# Designing an antibody Fv against a mycobacterial PE domain-containing protein

The target is a PE domain-containing protein from Mycobacteriaceae, possibly just one domain of it.

Target sequence: MAAPTASDVATFLGPNITVDTAQATSVIAVVTAEANAYTRGEGFTAGVPNSDISAVILTASARLLSHPRQNQSYETFGPAIASFGASLPQWSVAEKYVLDRYRVRAL

Starting Fv, numbered sequentially along each chain: VH: QVQLVQSGAEVKKPGSSVKVSCKVSGGPFLTYFTNWVRQAPGQGLEWMGRIIALEDRANYAQKFQGRVTITADESTSTAYMELSSLRSEDTAVYYCARREFGAPLEIWGQGTMVTVSS VL: DIQMTQSPSSLSASVGDRVTITCQASQDVDTKFNWYQHKPGKAPNLLISDATELQTGVPSRFSGSGSGTHFTFTISSLQPEDIATYYCQHTYKGSQITFGQGTKLEIK

Folding the sequences together gives this model.
């Protein structure tokens, strides 16, 4: 029922990867917003993701935080901050499969 | 209802390996952590490791690092735990359990007895 | 690693009694703390997550409290079906998940 926290991501990555809390919080916020946009709000209740979408946010955030060059692209210039890393696929195949179950058809 | 069904009991010789399966039925598999816990006779519960199929990433207890391998096969909704270089003290009941991220529900398999004897 | 010291190791009580089990962590684990019930011949059962969150289907006579290093598990009115071994567990920050040694609860 709750979105991942920086602590959740640190726990997922394990003791061998140091996670900056402020950076992790920012990455999770961006990934959450992108998941919400991708599903057009499906799977969210009052901005809170369901467990499926939370798992995707966790794994995607962890991947971004374990790769320093992707983290650096988060600080993009201007209004494109939510789409940093535009040259990199954001969702894995499995993550996209999960999110697609919540995608509202265009009308 | 979601159920976790584990593979049957095994008798193994010291030095060999065992691979226990945990099949999830009646619900999604991909977005759930599968944890592995064991209990040796007369002992408490001991966490071994976990995996989530969304990411090919397992976490292991340090005690088992190097001897345990945990994997997930999305196509069959099955998690596996393989313990190598078995010793008599590895005789235990091995459980899988899954926990949805952010939800107040955890479901356990029935357990798999592994006996290590010469 | 973070060690869990659970007290008492065994306990006898009568039906209707209030039962209290405590657990201390060697380091601050915030609220990343669970309580399990384990009956012979059955799989362990998660009763309480995140120190205080009662799991689906768990009777309201079970409760948990605490944060940081000191945690308490309470059965407000012991029932015959509560005979089990109870375990605390932490799941803090990438550390090894660790169970306490258990408390064997018996009915007088």

Every structure here is computed, and each binding outcome is judged from the modelled interface rather than measured.

## Variant 1

Q: What happens with heavy P28S + E55Y + R57K, spread across CDR-H1 and CDR-H2?

A: Predicted binding is much weaker. In the starting design, heavy P28 makes no lasting contact, heavy E55 rests against target F12 and T59, and heavy R57 lies against target F12 and L13, hydrogen bonding to their backbone. The variant cannot be placed reliably on the target, and no one substitution can yet be blamed. The starting design remains the current lead.

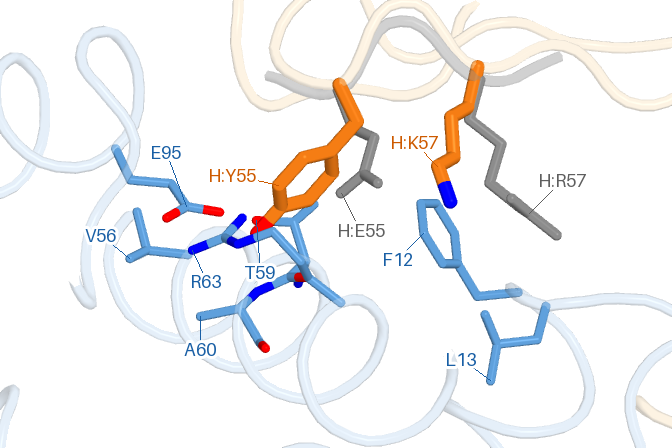
Heavy E55Y + R57K overlaid on the earlier pose near target F12, L13 and T59, with old side chains gray, new ones orange and target residues blue. In every panel, a dashed line is a polar contact in that particular model; the description keeps to bonds found in a majority of the models.

## Variant 2

Q: What does heavy R57K do alone?

A: It greatly reduces predicted binding and is dropped. The binding geometry again becomes uncertain. Lysine keeps the positive charge, so what matters beside target F12 and L13 is probably arginine's reach or its broad, flat guanidinium group.

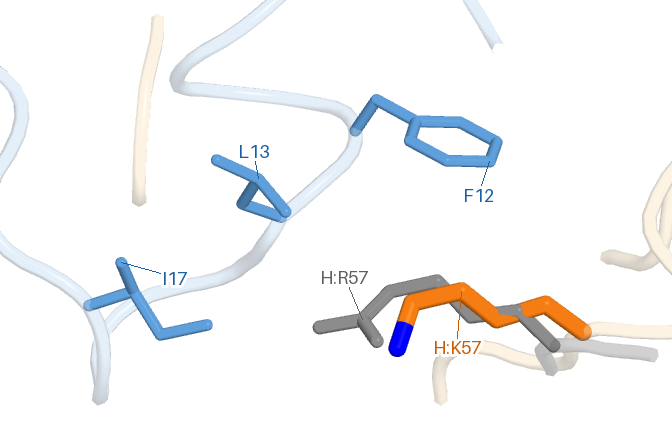
Heavy R57K beside target F12, L13 and I17.

## Variant 3

Q: How does heavy F101K, in CDR-H3, fare?

A: This variant is predicted to bind far more weakly, and the current lead stays. Heavy F101 nestles among target P4, D8, S54 and L58, whereas lysine yields no dependable arrangement. Although lysine could in principle pair with target D8, this patch seems to prefer a large nonpolar ring.

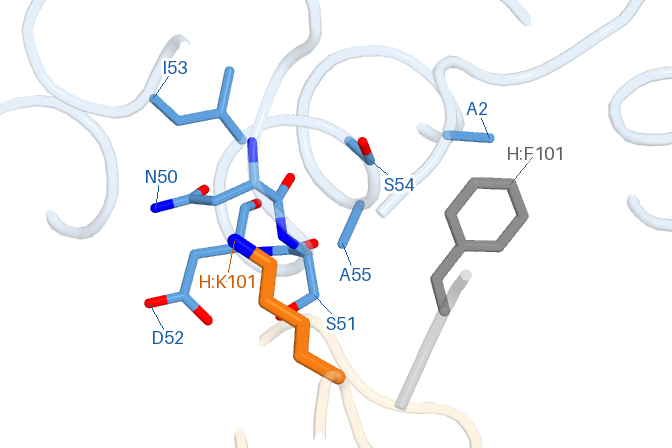
Heavy F101K overlaid on the earlier pose near target S51, D52 and S54.

## Variant 4

Q: What follows from heavy I52L + light S95R + light Q96L, in CDR-H2 and CDR-L3?

A: Predicted binding is improved, making this the current lead. Heavy L52 meets target F12 as isoleucine did. Light S95 and Q96 had no stable contacts, but light L96 now presses against target T11 and light R95 grazes it. The unchanged heavy N59 also gains a hydrogen bond to that threonine's backbone. Closer engagement around target T11 plausibly explains the gain, though no substitution is tested alone.

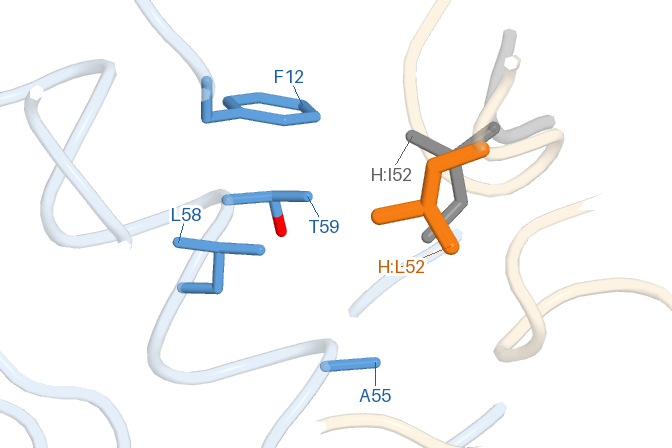
Heavy I52L with target F12, A55, L58 and T59.

## Variant 5

Q: How does CDR-H2 respond to the chemically conservative set heavy R50K + L54M + E55D?

A: Predicted binding is reduced, so the set is not kept. Heavy K50 loses arginine's faint contact with target T11 and F12. Heavy M54 retains target A55, V56, T59 and E95 but loses A94. Heavy D55 still meets target F12 and T59 and no longer sits near the like charge of target E95. The lost contacts may outweigh that electrostatic relief.

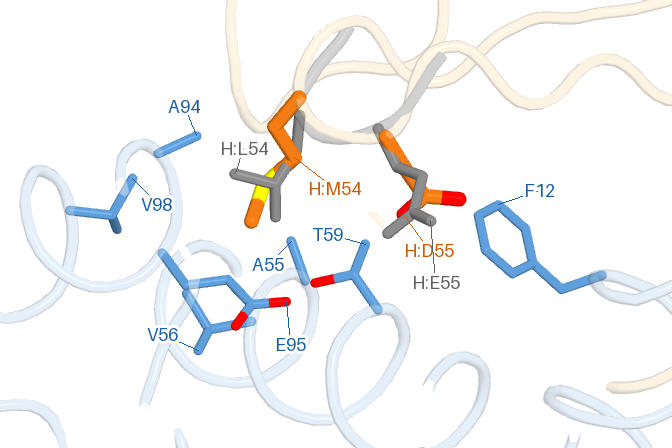
Heavy L54M + E55D among target F12, T59, A94 and E95.

## Variant 6

Q: What is the effect of heavy E55Y by itself?

A: The Fv is predicted to bind much more weakly, and the current lead stands. Heavy E55 lies against target F12 and T59, close to the negative target E95. Tyrosine removes that repulsion, yet the model finds no convincing placement. Its ring may be too bulky for this spot.

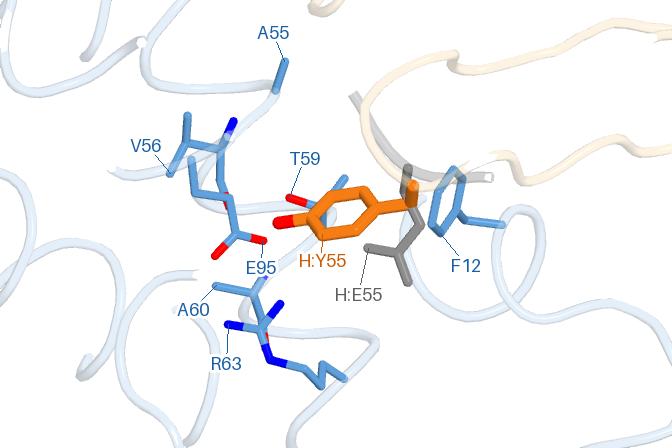
Heavy E55Y overlaid on the earlier pose near target F12, T59 and E95.

## Variant 7

Q: What about heavy T31R + Y32L, neighbours in CDR-H1?

A: Predicted binding is sharply reduced, and both are discarded. Heavy T31 hydrogen bonds to target D52 and fits against target A55 and V98, while heavy Y32 skims target S51 and D52. The variant's complex is too uncertain to read. Arginine would complement target D52 in charge but may not fit the space, and losing the tyrosine could also contribute.

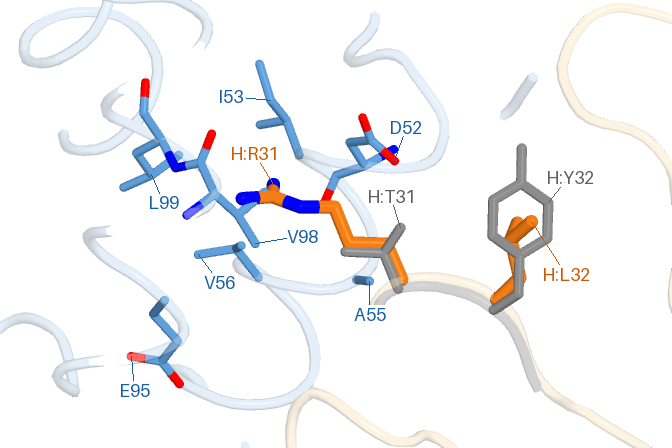
Heavy T31R + Y32L overlaid on the earlier pose near target D52, A55 and V98.

## Variant 8

Q: Heavy F33L exchanges one hydrophobic side chain for another in CDR-H1. What results?

A: Predicted binding is far weaker, so phenylalanine stays. Heavy F33 leans on target F12, and with leucine the Fv has no well-defined position. Hydrophobicity alone seems insufficient, perhaps because the two aromatic rings fit each other closely.

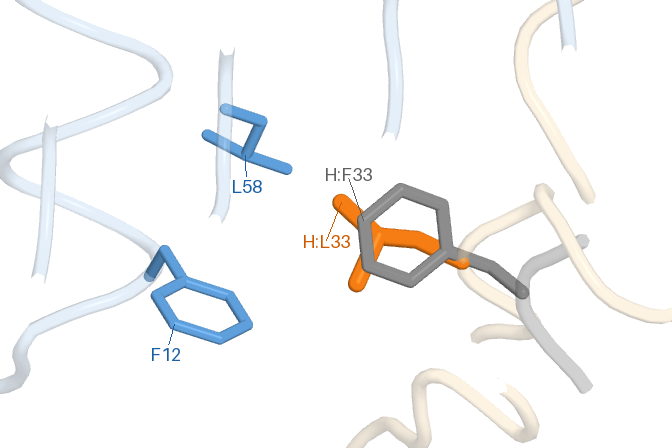
Heavy F33L beside target F12 and L58.

## Variant 9

Q: How does heavy T31F, also in CDR-H1, compare with the current lead?

A: It is predicted to bind far more weakly and is set aside. No trustworthy complex emerges. Phenylalanine cannot make threonine's side-chain hydrogen bonds, and it needs more room beside target D52, A55 and V98. Together with variant 7, this suggests a site suited to a small polar residue.

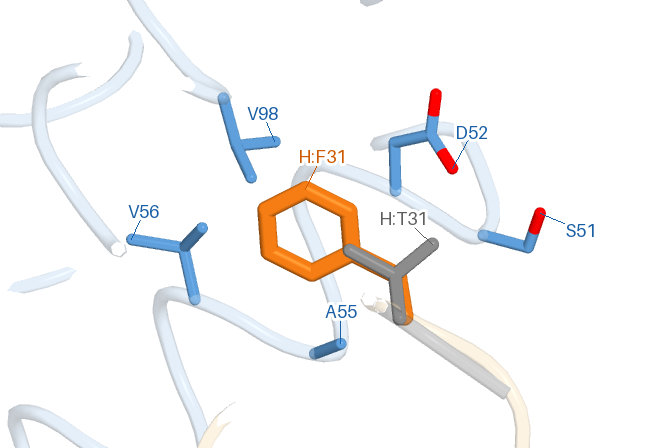
Heavy T31F overlaid on the earlier pose near target D52, A55 and V98.

## Variant 10

Q: What comes of heavy F33Y + R50L, in CDR-H1 and CDR-H2?

A: Predicted binding is greatly reduced, and neither is kept. Heavy Y33 only brushes target F12 and L58, where phenylalanine sat firmly against F12, and heavy L50 loses arginine's glancing contact with target T11 and F12.

The Fv also shifts. Heavy L30 picks up target Y97 and heavy F101 picks up target T11 and F12, but heavy L52 leaves target F12 and heavy E55 moves away from target T59 and E95. The new contacts apparently do not make up for the disturbed fit around target F12.

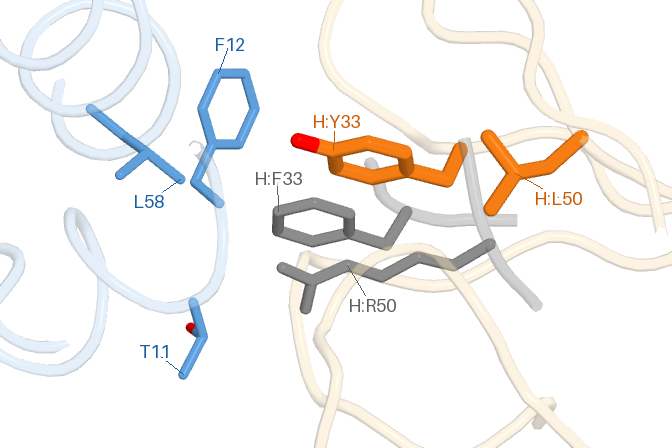
Heavy F33Y + R50L with target T11, F12 and L58.

## Variant 11

Q: Heavy E55H + R57V replaces two charged residues of CDR-H2. With what effect?

A: Predicted binding is much weaker, leaving the current lead in place. In that design, both original residues touch target F12, and heavy E55 also reaches target T59. The variant cannot be positioned with confidence. A ring at heavy position 55 and a shorter side chain at heavy position 57 each echo an earlier loss, so either could be responsible.

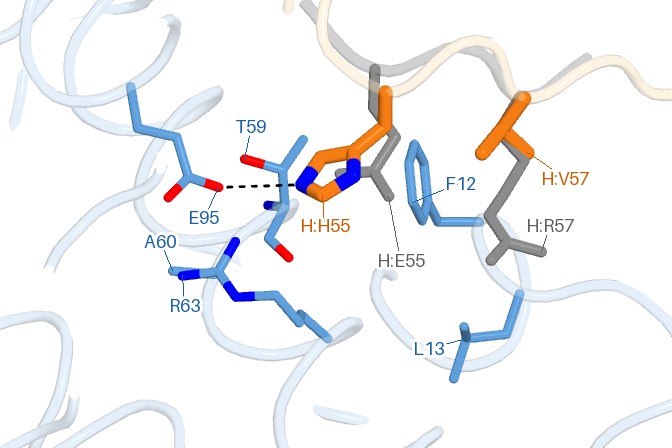
Heavy E55H + R57V near target F12, L13, T59 and E95.

## Variant 12

Q: What does heavy N59V + light G94W, in CDR-H2 and CDR-L3, do?

A: The pair strongly reduces predicted binding and is dropped. In the current lead, heavy N59 hydrogen bonds to the backbone of target T11 and F12, and the backbone of light G94 hydrogen bonds to target T11. The variant's binding mode is unresolved. Valine lacks asparagine's polar amide, and tryptophan may crowd a loop that approaches the target closely, but these effects cannot be separated.

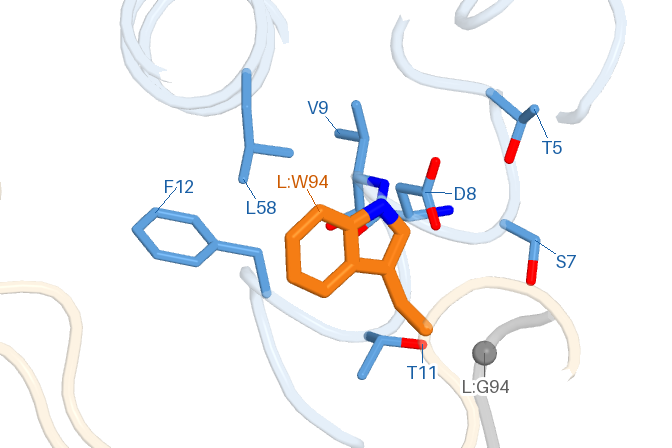
Light G94W overlaid on the earlier pose near target D8, T11 and F12.

## Variant 13

Q: How does light K93S, in CDR-L3, turn out?

A: The variant is predicted to bind more tightly and becomes the current lead. Light K93 had no persistent contact, while light S93 hydrogen bonds to target D8. Lysine might look like the natural partner for an aspartate, but the short hydroxyl seems better placed to meet it.

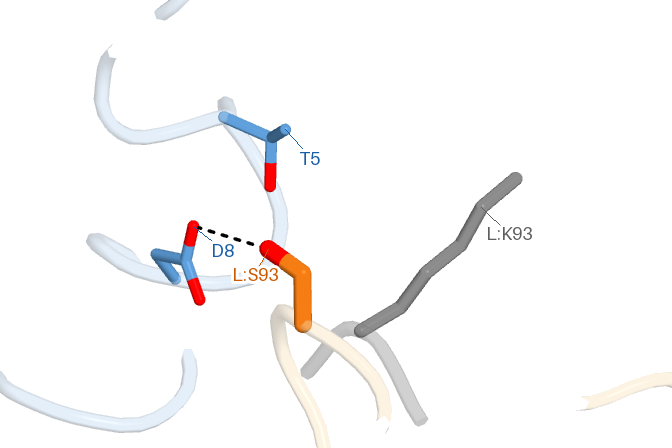
Light K93S near target T5 and D8, with the old binder overlaid on the new pose.

## Variant 14

Q: With light S93 in place, what does heavy E55Y do?

A: Predicted binding is again far weaker, and glutamate stays. In the current lead, heavy E55 touches target F12 and T59, lies near target E95 and forms a salt bridge with target R63. Tyrosine leaves the complex poorly defined. It also did so in variant 6, when there was no such bridge to lose, so a poor fit is the likelier explanation.

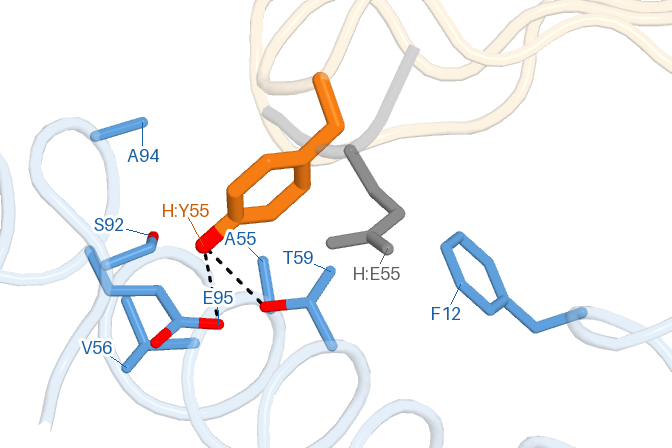
Heavy E55Y among target F12, T59, A94 and E95.

## Variant 15

Q: What is the result of heavy F101T + light L96I, in CDR-H3 and CDR-L3?

A: The Fv is predicted to bind much more weakly, so the current lead is retained. Heavy F101 covers target P4, D8, S54 and L58, and light L96 meets target T11, but the variant gives no reliable picture of either site. Losing the ring is a plausible cause given variant 3, although isoleucine's different branching may matter too.

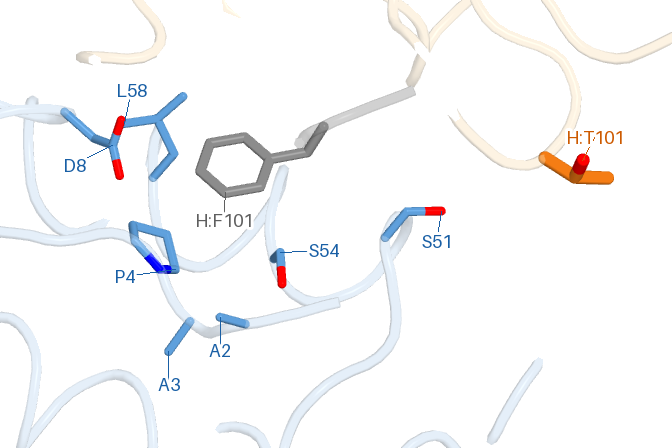
Heavy F101T overlaid on the earlier pose near target P4, D8, S54 and L58.

## Variant 16

Q: Heavy D56G + E100G removes acidic side chains from CDR-H2 and CDR-H3. What happens?

A: Predicted binding is stronger, and both substitutions join the current lead. Heavy position 56 has no stable contact before or after. Heavy G100 gives up glutamate's contacts with target M1 and S51, including a hydrogen bond to S51. Meanwhile, heavy F101 extends to target S51 and heavy N59 settles against target F12. Heavy E55 loses both its salt bridge to target R63 and its proximity to target E95.

Glycine may let the loops settle better, or less negative charge may suit a site bearing target D8, D52 and E95. The contacts do not reveal which substitution helps.

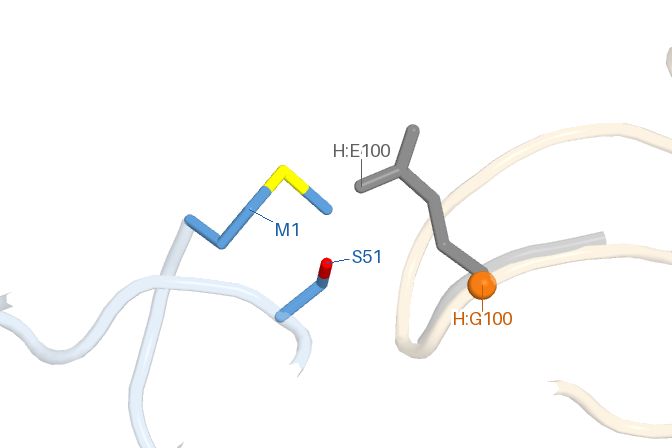
Heavy E100G beside target M1 and S51.

## The resulting design

Variant 16 is the best design overall and is predicted to bind far more tightly than the start. It carries heavy I52L + D56G + E100G and light K93S + S95R + Q96L.

Final sequence: VH: QVQLVQSGAEVKKPGSSVKVSCKVSGGPFLTYFTNWVRQAPGQGLEWMGRILALEGRANYAQKFQGRVTITADESTSTAYMELSSLRSEDTAVYYCARRGFGAPLEIWGQGTMVTVSS VL: DIQMTQSPSSLSASVGDRVTITCQASQDVDTKFNWYQHKPGKAPNLLISDATELQTGVPSRFSGSGSGTHFTFTISSLQPEDIATYYCQHTYSGRLITFGQGTKLEIK

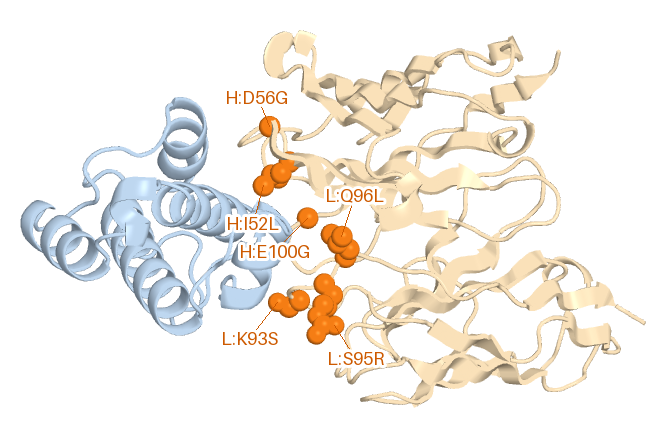
The whole final complex, with the target pale blue, the binder pale orange and side chains that differ from the start as orange spheres.

## What this target wants from a binder

The predictions favor a close fit around target F12, supplied by phenylalanine at heavy position 33, an aliphatic residue at heavy 52, and the long side chains of heavy E55 and R57. Heavy N59 adds hydrogen bonds to the backbone of target T11 and F12. Nonpolar side chains cover the neighbouring surface: heavy L54 spans target A55, V56, T59, A94 and E95, heavy L30 meets target Y97, and the ring of heavy F101 lies across target P4, D8, S51, S54 and L58.

At the target's aspartates, the models favor small hydrogen-bonding partners, with heavy T31 at target D52 and light S93 at target D8. The backbone of light G94 bonds to target D8 and T11, while light L96 offers that threonine a nonpolar surface. Glycines at heavy 56 and 100 are favored as a pair.

The predictions argue against bulky residues at heavy 31, rings at heavy 55, removing the ring from heavy 33 or 101, and replacing heavy R57 even with lysine. Enlarging light G94 or replacing heavy R50 or N59 also looks risky, though these are tested only in combinations. At this modelled interface, side-chain shape appears to be a better guide than charge matching alone.